# Tuning a nanobody against a HicB family protein

Let's begin with the surface our binder covers. It is mostly helical, with a run of acidic side chains, a patch of leucines and aromatic rings, and a little strand and loop alongside. It belongs to a HicB family protein from Ruminococcus, a predicted nuclease of the RNase H fold.

Here is the target: MAKYAYPAIFKAEKSGYSVSFPDISGCFTQGDTLEEAKDNSKDALCLMLYDIEEKGEAIPEVSKLKEIQAKCKDIACIINCDTSEYRSHFKKLGLH

And here is the starting nanobody: QVQLVESGGGLVQAGGSLRLSCTASGRTSGIRNRAWFRQAPGKEREFLATVYKANDKTYYMDSVKGRFTISRDKGKNTVYLQMDSLKPEDTAVYYCTAELRGDDSIEYWGQGTQVTVSS

Predicted complex (target, then binder):
Amino acid sequence: MAKYAYPAIFKAEKSGYSVSFPDISGCFTQGDTLEEAKDNSKDALCLMLYDIEEKGEAIPEVSKLKEIQAKCKDIACIINCDTSEYRSHFKKLGLH
Amino acid sequence: QVQLVESGGGLVQAGGSLRLSCTASGRTSGIRNRAWFRQAPGKEREFLATVYKANDKTYYMDSVKGRFTISRDKGKNTVYLQMDSLKPEDTAVYYCTAELRGDDSIEYWGQGTQVTVSS
Repeated sequence: MAKYAYPAIFKAEKSGYSVSFPDISGCFTQGDTLEEAKDNSKDALCLMLYDIEEKGEAIPEVSKLKEIQAKCKDIACIINCDTSEYRSHFKKLGLH
Repeated sequence: QVQLVESGGGLVQAGGSLRLSCTASGRTSGIRNRAWFRQAPGKEREFLATVYKANDKTYYMDSVKGRFTISRDKGKNTVYLQMDSLKPEDTAVYYCTAELRGDDSIEYWGQGTQVTVSS
């Protein structure tokens, strides 16, 4: 049972949004709309956390949304993730 | 609804290479991952490789790791399967898939492309 919630920053670009997670090094994605960027951010977060779990590495501490929002002019919101969903998905495909 | 069209199959000598392509059309914005499967005569369908839209992360079955490479183009509607060091055992119909986000893995399948590897 591995449910997580991390703040993400959505930066408007000319034709969409780029997404970063301040607490998760190397976790980035994008989307052509805010809705697509949010959907992709859930997948990116879950895949990264799944890999952290499988490696047995420490789960990164979670920053407070208000503190993240105070540091930038971009849209910041909490992205939820359940890595058990991804684990079940990989088992269906036959991956370890 | 998503429609998938595979291409690039054919006859090749053992040790050779082929590159399969799969183009998606329709409502592609909800796609979470693209994948390749194959089915040899008399065998069950076998997962080979997948790539995730959000971060281009890839996963492979051990049987093809190091020989096959899945990739996605920057336009994001086409995925490839580069198949190197082909063996007669790789003879099969190859299918691409697209899986949507959601509580159940709603998936779409192409019609398949035949790959035949002769010795």

Every structure here is modelled, so take each effect on binding as a prediction, not a measurement. Numbering runs sequentially along each chain and follows no antibody scheme.

At the outset, the binder's CDR2 lies across target residues Asn40, Ala44, Leu47 and Phe90. CDR1 and CDR3 each send an arginine toward target Asp43, while framework residues Phe47 and Met61 rest around target Leu95. We compare each variant with its parent, the best design so far.

## E99D

The predicted interface for E99D is about as good as the parent's. Glu99, in the binder's CDR3, hydrogen bonds to target His89, and the shorter aspartate only grazes that ring. The bond apparently adds little, and we keep glutamate.

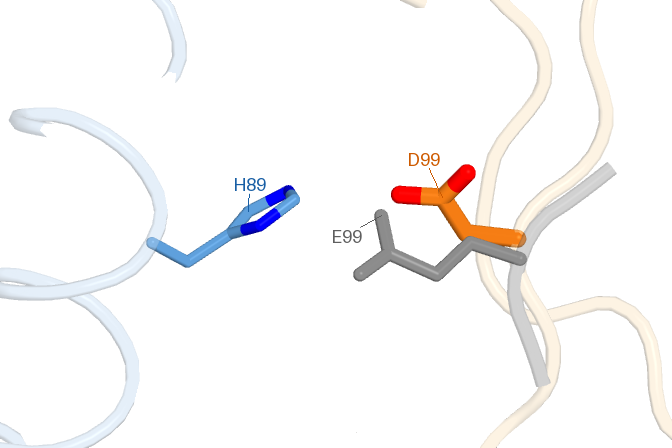
E99D beside target His89, with the old side chain in gray, the new one in orange and the target in blue. The close-ups each come from a single predicted structure, whose polar contacts are dashed; the text counts only contacts that most of the models share.

## Y52L

The binder with Y52L is predicted to be a far weaker hit than the parent. Tyr52 in CDR2 rests against target Leu47 and Phe90 and hydrogen bonds to His89. With leucine, the binder cannot be placed reliably, so we have no new contacts to read. Perhaps a branched side chain cannot fill the space of a flat ring. Tyrosine stays.

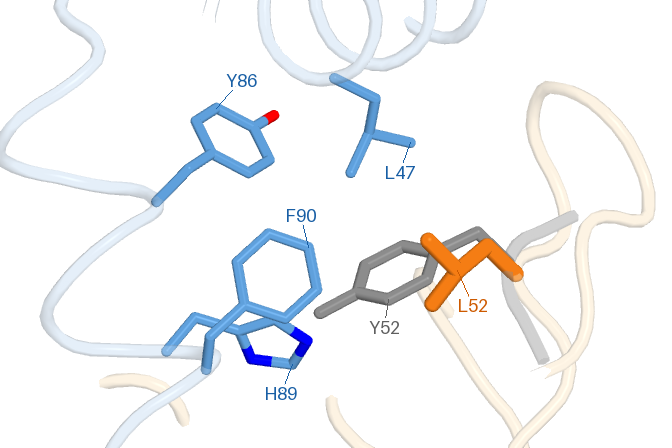
Y52L with target Leu47, Tyr86, His89 and Phe90.

## A54H

After A54H, we expect a large loss in affinity relative to the parent. Ala54 in CDR2 tucks against target Asn40, Asp43 and Ala44, and its backbone hydrogen bonds to Thr29. The histidine variant yields no trustworthy binding arrangement. The likely reading is that a space suited to a methyl group cannot take a ring, and we keep alanine.

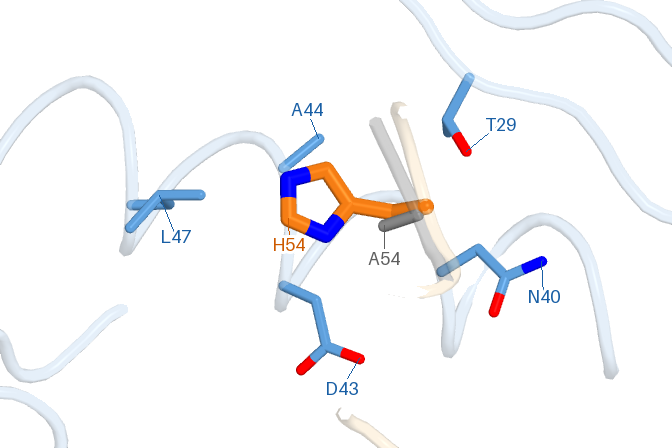
A54H among target Thr29, Asn40, Asp43, Ala44 and Leu47.

## Y59V

The modelled interface for Y59V is worse than the parent's. Tyr59 in CDR2 lies against target Leu47, Phe90 and Leu95 and hydrogen bonds to Asp51. Valine reaches only Leu95. Binder Tyr52 picks up packing against target His89, but that seems too little to compensate, and the parent stands.

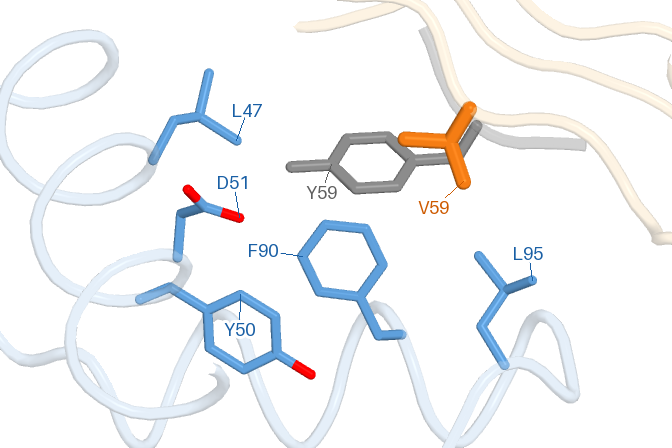
Y59V with target Leu47, Tyr50, Asp51, Phe90 and Leu95.

## Y59L

With Y59L, the prediction is a weaker hit than the parent. Leucine holds on to target Phe90 and Leu95 but loses Leu47 and the bond to Asp51. Binder Tyr52 again meets target His89, and binder Asp103 comes near the similarly charged target Glu85. Together, these two mutations suggest that position 59 needs tyrosine's reach, its polar tip or both, so we retain it.

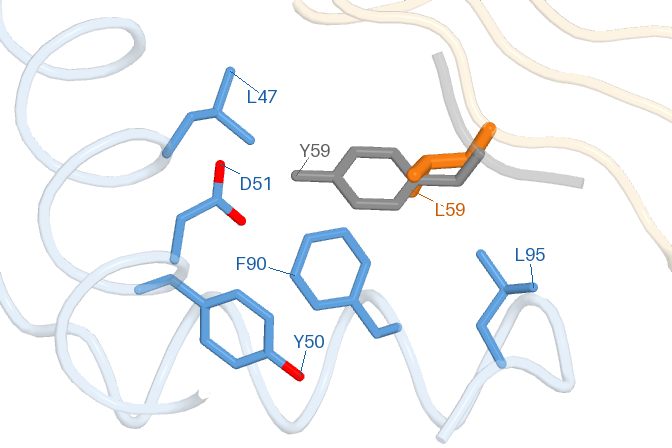
Y59L with target Leu47, Tyr50, Asp51, Phe90 and Leu95.

## I106P

After I106P, predicted affinity is on a par with the parent's. Neither residue at this CDR3 position makes lasting contact with the target, and the loop seems to tolerate proline's stiffer backbone. Isoleucine remains.

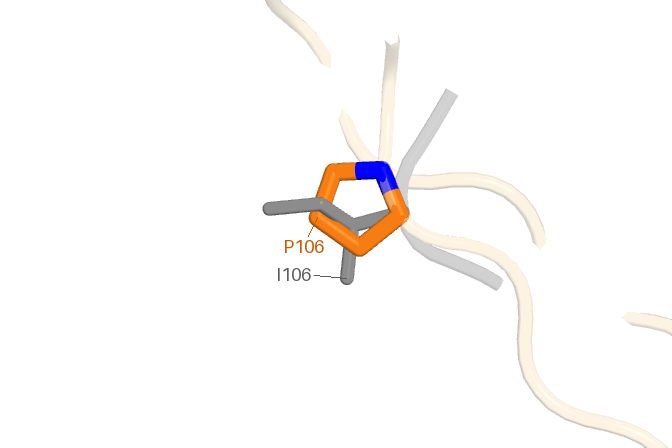
I106P, with no target residue near enough to draw.

## R32T

For R32T, the computed interface is roughly equal to the parent's. Arg32 in CDR1 leans on target Asp43 and Tyr86, whereas threonine just brushes Asp43. Meanwhile, binder Tyr59 gains packing against target Asp51. Either the arginine's packing is worth little in this parent or the new contact offsets it. We continue with arginine.

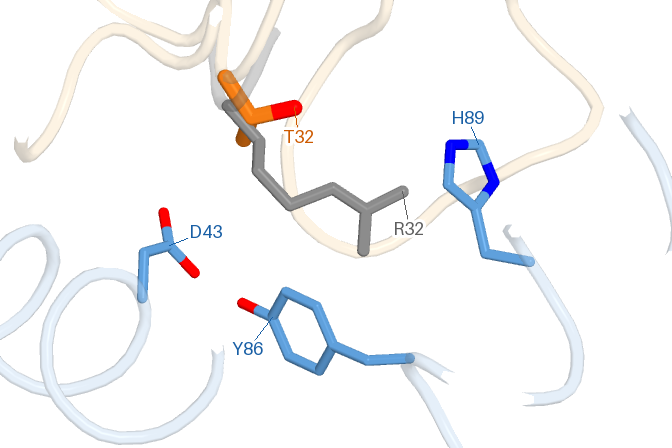
R32T near target Asp43, Tyr86 and His89.

## K57P

The K57P binder is modelled as a far weaker hit than the parent. Lys57 in CDR2 forms a salt bridge with target Asp51, and proline trades that for a faint touch on Leu47. The effects spread: binder Ala54 loses its backbone bond to target Thr29, and binder Glu99 its bond to target His89, although binder Asn55 now meets target Phe28. Proline plausibly distorts the loop as well as removing a charge. Lysine stays.

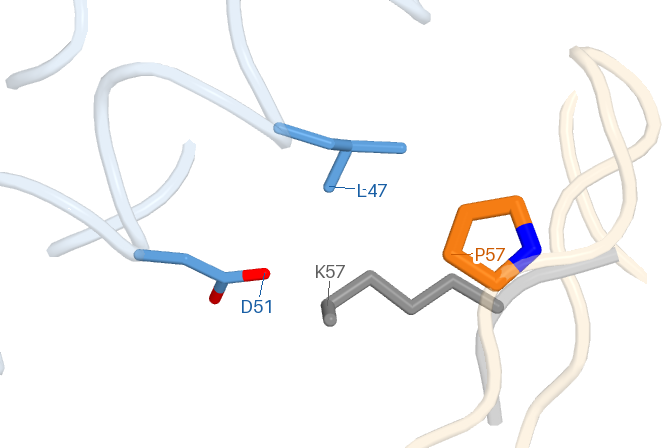
K57P with target Leu47 and Asp51.

## R101K

After R101K, the binder is expected to lose affinity relative to the parent. Arg101 in CDR3 lies along target Asp39 and Asp43, hydrogen bonds to Asn40 and forms a salt bridge with Asp43. Lysine keeps only the salt bridge, while binder Asn55 gains contact with target Ala44. Positive charge alone apparently does not reproduce arginine's fit in this parent, which we keep.

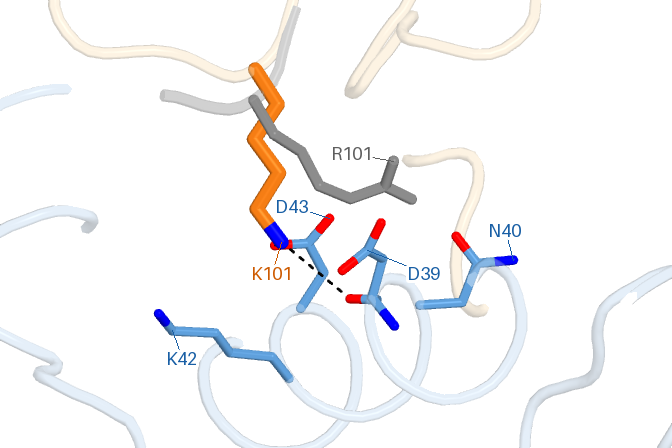
R101K with target Asp39, Asn40, Lys42 and Asp43.

## N33L

The predicted interface for N33L is far worse than the parent's. Asn33 in CDR1 scarcely reaches target His89, and the leucine variant has no dependable placement. So slight a contact does not explain so large a loss, though the site may need a polar side chain. We set leucine aside.

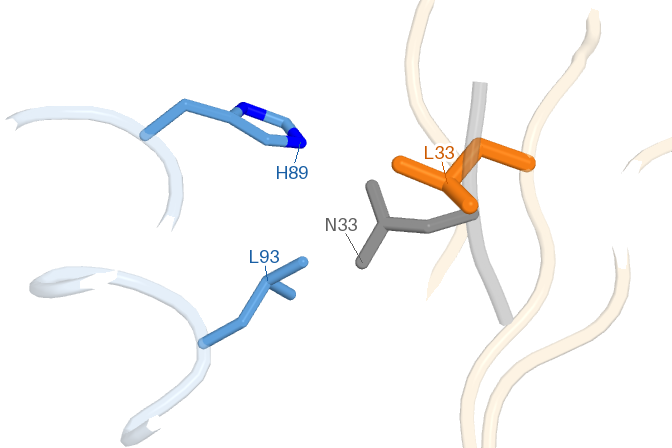
N33L beside target His89 and Leu93.

## Y52F

The binder with Y52F is predicted to be a stronger hit than the parent. Removing the hydroxyl gives up the hydrogen bond to target His89, but the ring stays against Leu47 and Phe90 and adds Tyr86. Recall the leucine result here: the aromatic ring seems to be what matters, and this largely nonpolar patch may suit it better without a hydroxyl. This variant becomes our parent.

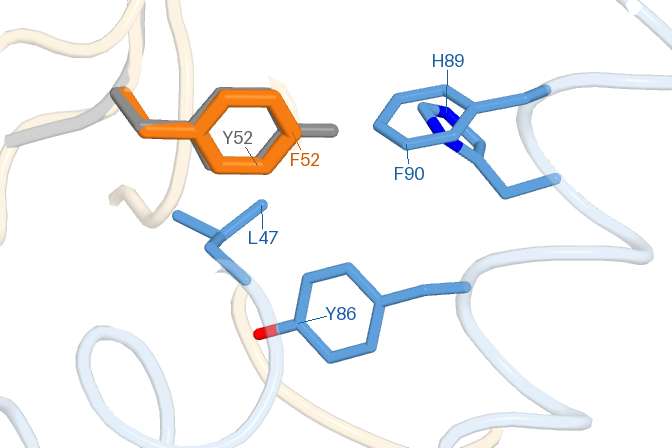
Y52F with target Leu47, Tyr86, His89 and Phe90.

## R101H

After R101H, we expect about the same affinity as the new parent's. Here, binder Arg101 forms salt bridges with target Asp39 and Asp43 and hydrogen bonds to Asn40. Histidine keeps the packing against Asp39 and hydrogen bonds to Asp43. Packing also lapses between binder Phe52 and target Tyr86, and between binder Lys57 and target Asp51. These contacts do not explain the tie, though histidine preserves an Asp39 contact that lysine lacks. Arginine stays.

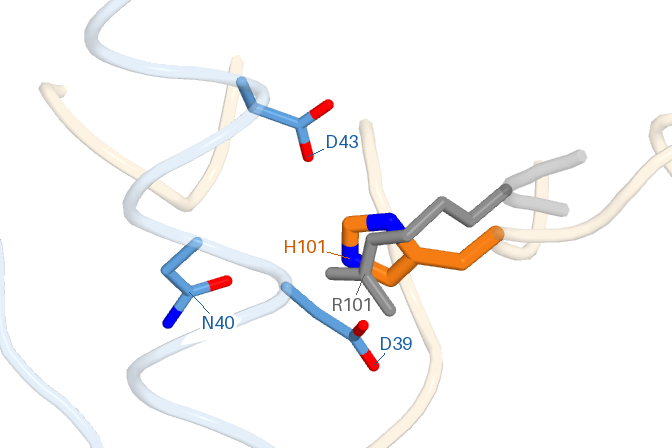
R101H with target Asp39, Asn40 and Asp43.

## N55Q

The computed interface for N55Q is worse than the parent's. Asn55 in CDR2 only skims target Phe28, Ala44 and Leu47. The longer glutamine hydrogen bonds to the backbone of target Gly26 and Phe28 and presses against Ala44. Notice that the added contacts would suggest the opposite result; fitting in a longer polar chain may cost more than they repay. We keep asparagine.

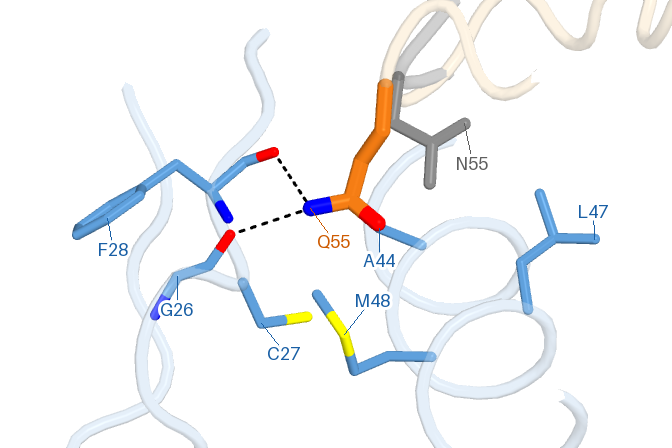
N55Q among target Gly26, Phe28, Ala44 and Leu47.

## N33E

With N33E, the prediction is a stronger hit than the parent. Where asparagine hardly reaches target His89, glutamate lies against it and forms a hydrogen bond, while binder Glu99 loses its own bond to that histidine. Binder Arg32 shifts from packing to a salt bridge with target Asp43, binder Tyr59 gains target Tyr50, and binder Phe52 lets go of target Tyr86. A carboxylate is a natural partner for histidine, although these rearrangements may also contribute. We carry N33E forward alongside Y52F.

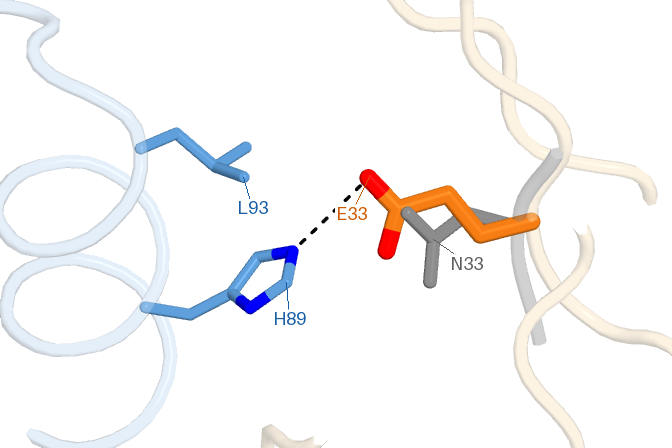
N33E beside target His89 and Leu93.

## R101T

After R101T, modelled affinity is level with the parent's. Binder Arg101 now has salt bridges to target Asp39 and Asp43 and a hydrogen bond to the Asp39 backbone. Threonine retains only the packing against Asp39. Across lysine, histidine and threonine, that packing tracks the outcome better than charge does, but be cautious, because each has a different parent. We keep arginine.

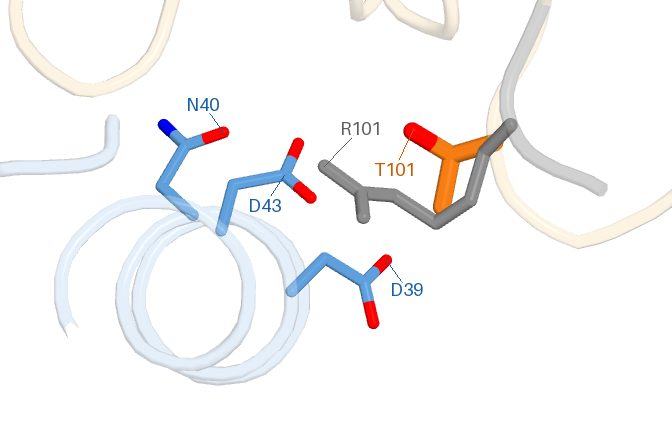
R101T with target Asp39, Asn40 and Asp43.

## D104E

The predicted interface for D104E roughly matches the parent's. Neither acid at this CDR3 position engages the target consistently, so the extra length seems to offer nothing. Aspartate remains.

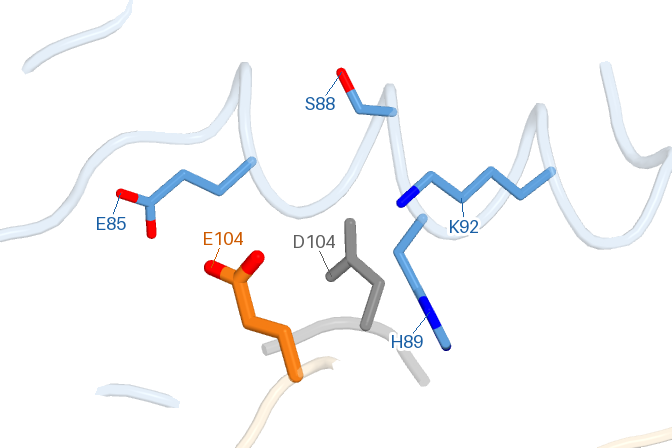
D104E with target Glu85, Ser88, His89 and Lys92.

## E33L

The binder with E33L is computed to be a far weaker hit than the parent. Leucine cannot make Glu33's hydrogen bond to target His89, and the complex has no convincing arrangement. Leucine also fares far worse than asparagine, which lacks that bond, so its greasy, branched side chain is probably a problem in itself. Glutamate stays.

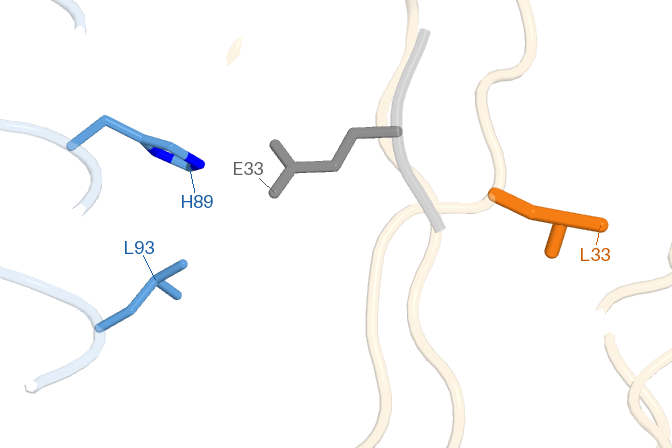
The E33L variant laid onto the parent's pose, with target His89 and Leu93.

## R32L

After R32L, we expect a loss in affinity relative to the parent. Binder Arg32 now forms a salt bridge with target Asp43, while leucine merely grazes Asn40 and Asp43. Why does the earlier threonine variant tie? Its parent lacks this salt bridge, so arginine may matter more once Glu33 is present, or leucine may simply suit this polar spot less well. We retain arginine.

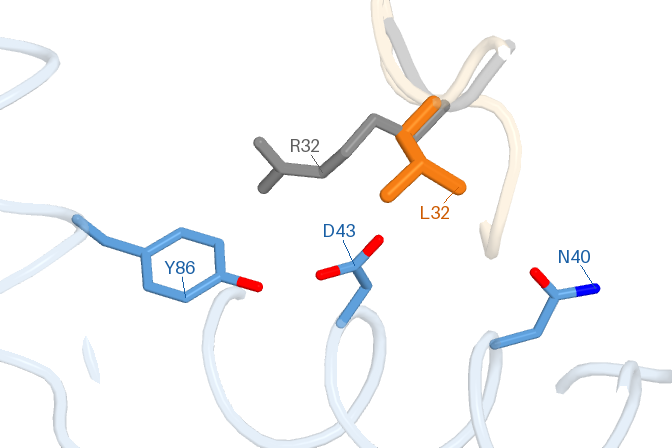
R32L near target Asn40, Asp43 and Tyr86.

## D104S

For D104S, the modelled interface is about equal to the parent's. Serine, like aspartate, has no persistent contact with the target, suggesting that this CDR3 charge matters little. The parent is unchanged.

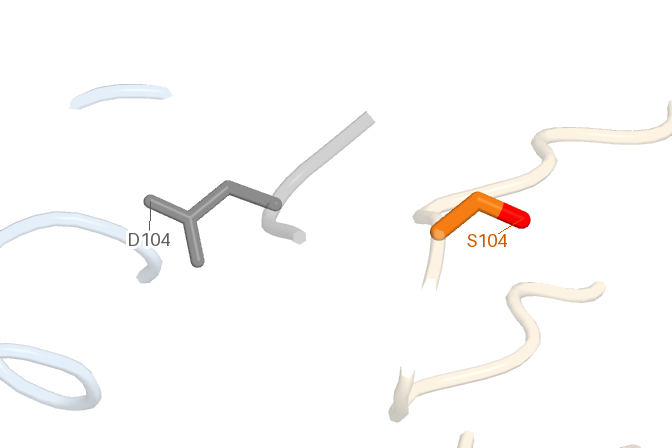
D104S with the parent laid onto the new pose and no target residue near enough to draw.

## Y52F/N33E

Our best design overall is Y52F/N33E. Its predicted interface is confident, and it ranks far above the starting nanobody.

Here is its sequence: QVQLVESGGGLVQAGGSLRLSCTASGRTSGIRERAWFRQAPGKEREFLATVFKANDKTYYMDSVKGRFTISRDKGKNTVYLQMDSLKPEDTAVYYCTAELRGDDSIEYWGQGTQVTVSS

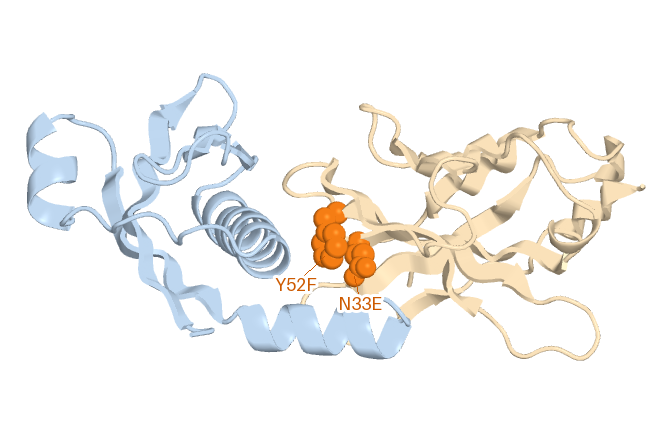
The whole final complex, with the target in pale blue, the binder in pale orange and the Y52F/N33E side chains as orange spheres.

So what does this target want from a binder? The predictions favor aromatic rings over target Leu47 and Phe90: phenylalanine at binder position 52, and tyrosine at 59, where it also bonds to target Asp51. They favor a small residue at binder position 54, lysine at 57 facing target Asp51, and glutamate at 33 facing target His89. Alongside that glutamate, they favor Arg32 paired with target Asp43.

Binder position 101 is more forgiving, perhaps provided it still packs against target Asp39, and the mutations tried at binder positions 99, 104 and 106 make little difference. Binder Lys53 pairs with target Glu36, and framework Phe47 and Met61 cover the area around target Leu95, but no variant tests them.

In the binder, the predictions argue against leucine at 32, 33 or 52, smaller aliphatic residues at 59, a bulky ring at 54, glutamine at 55, proline at 57 and lysine at 101.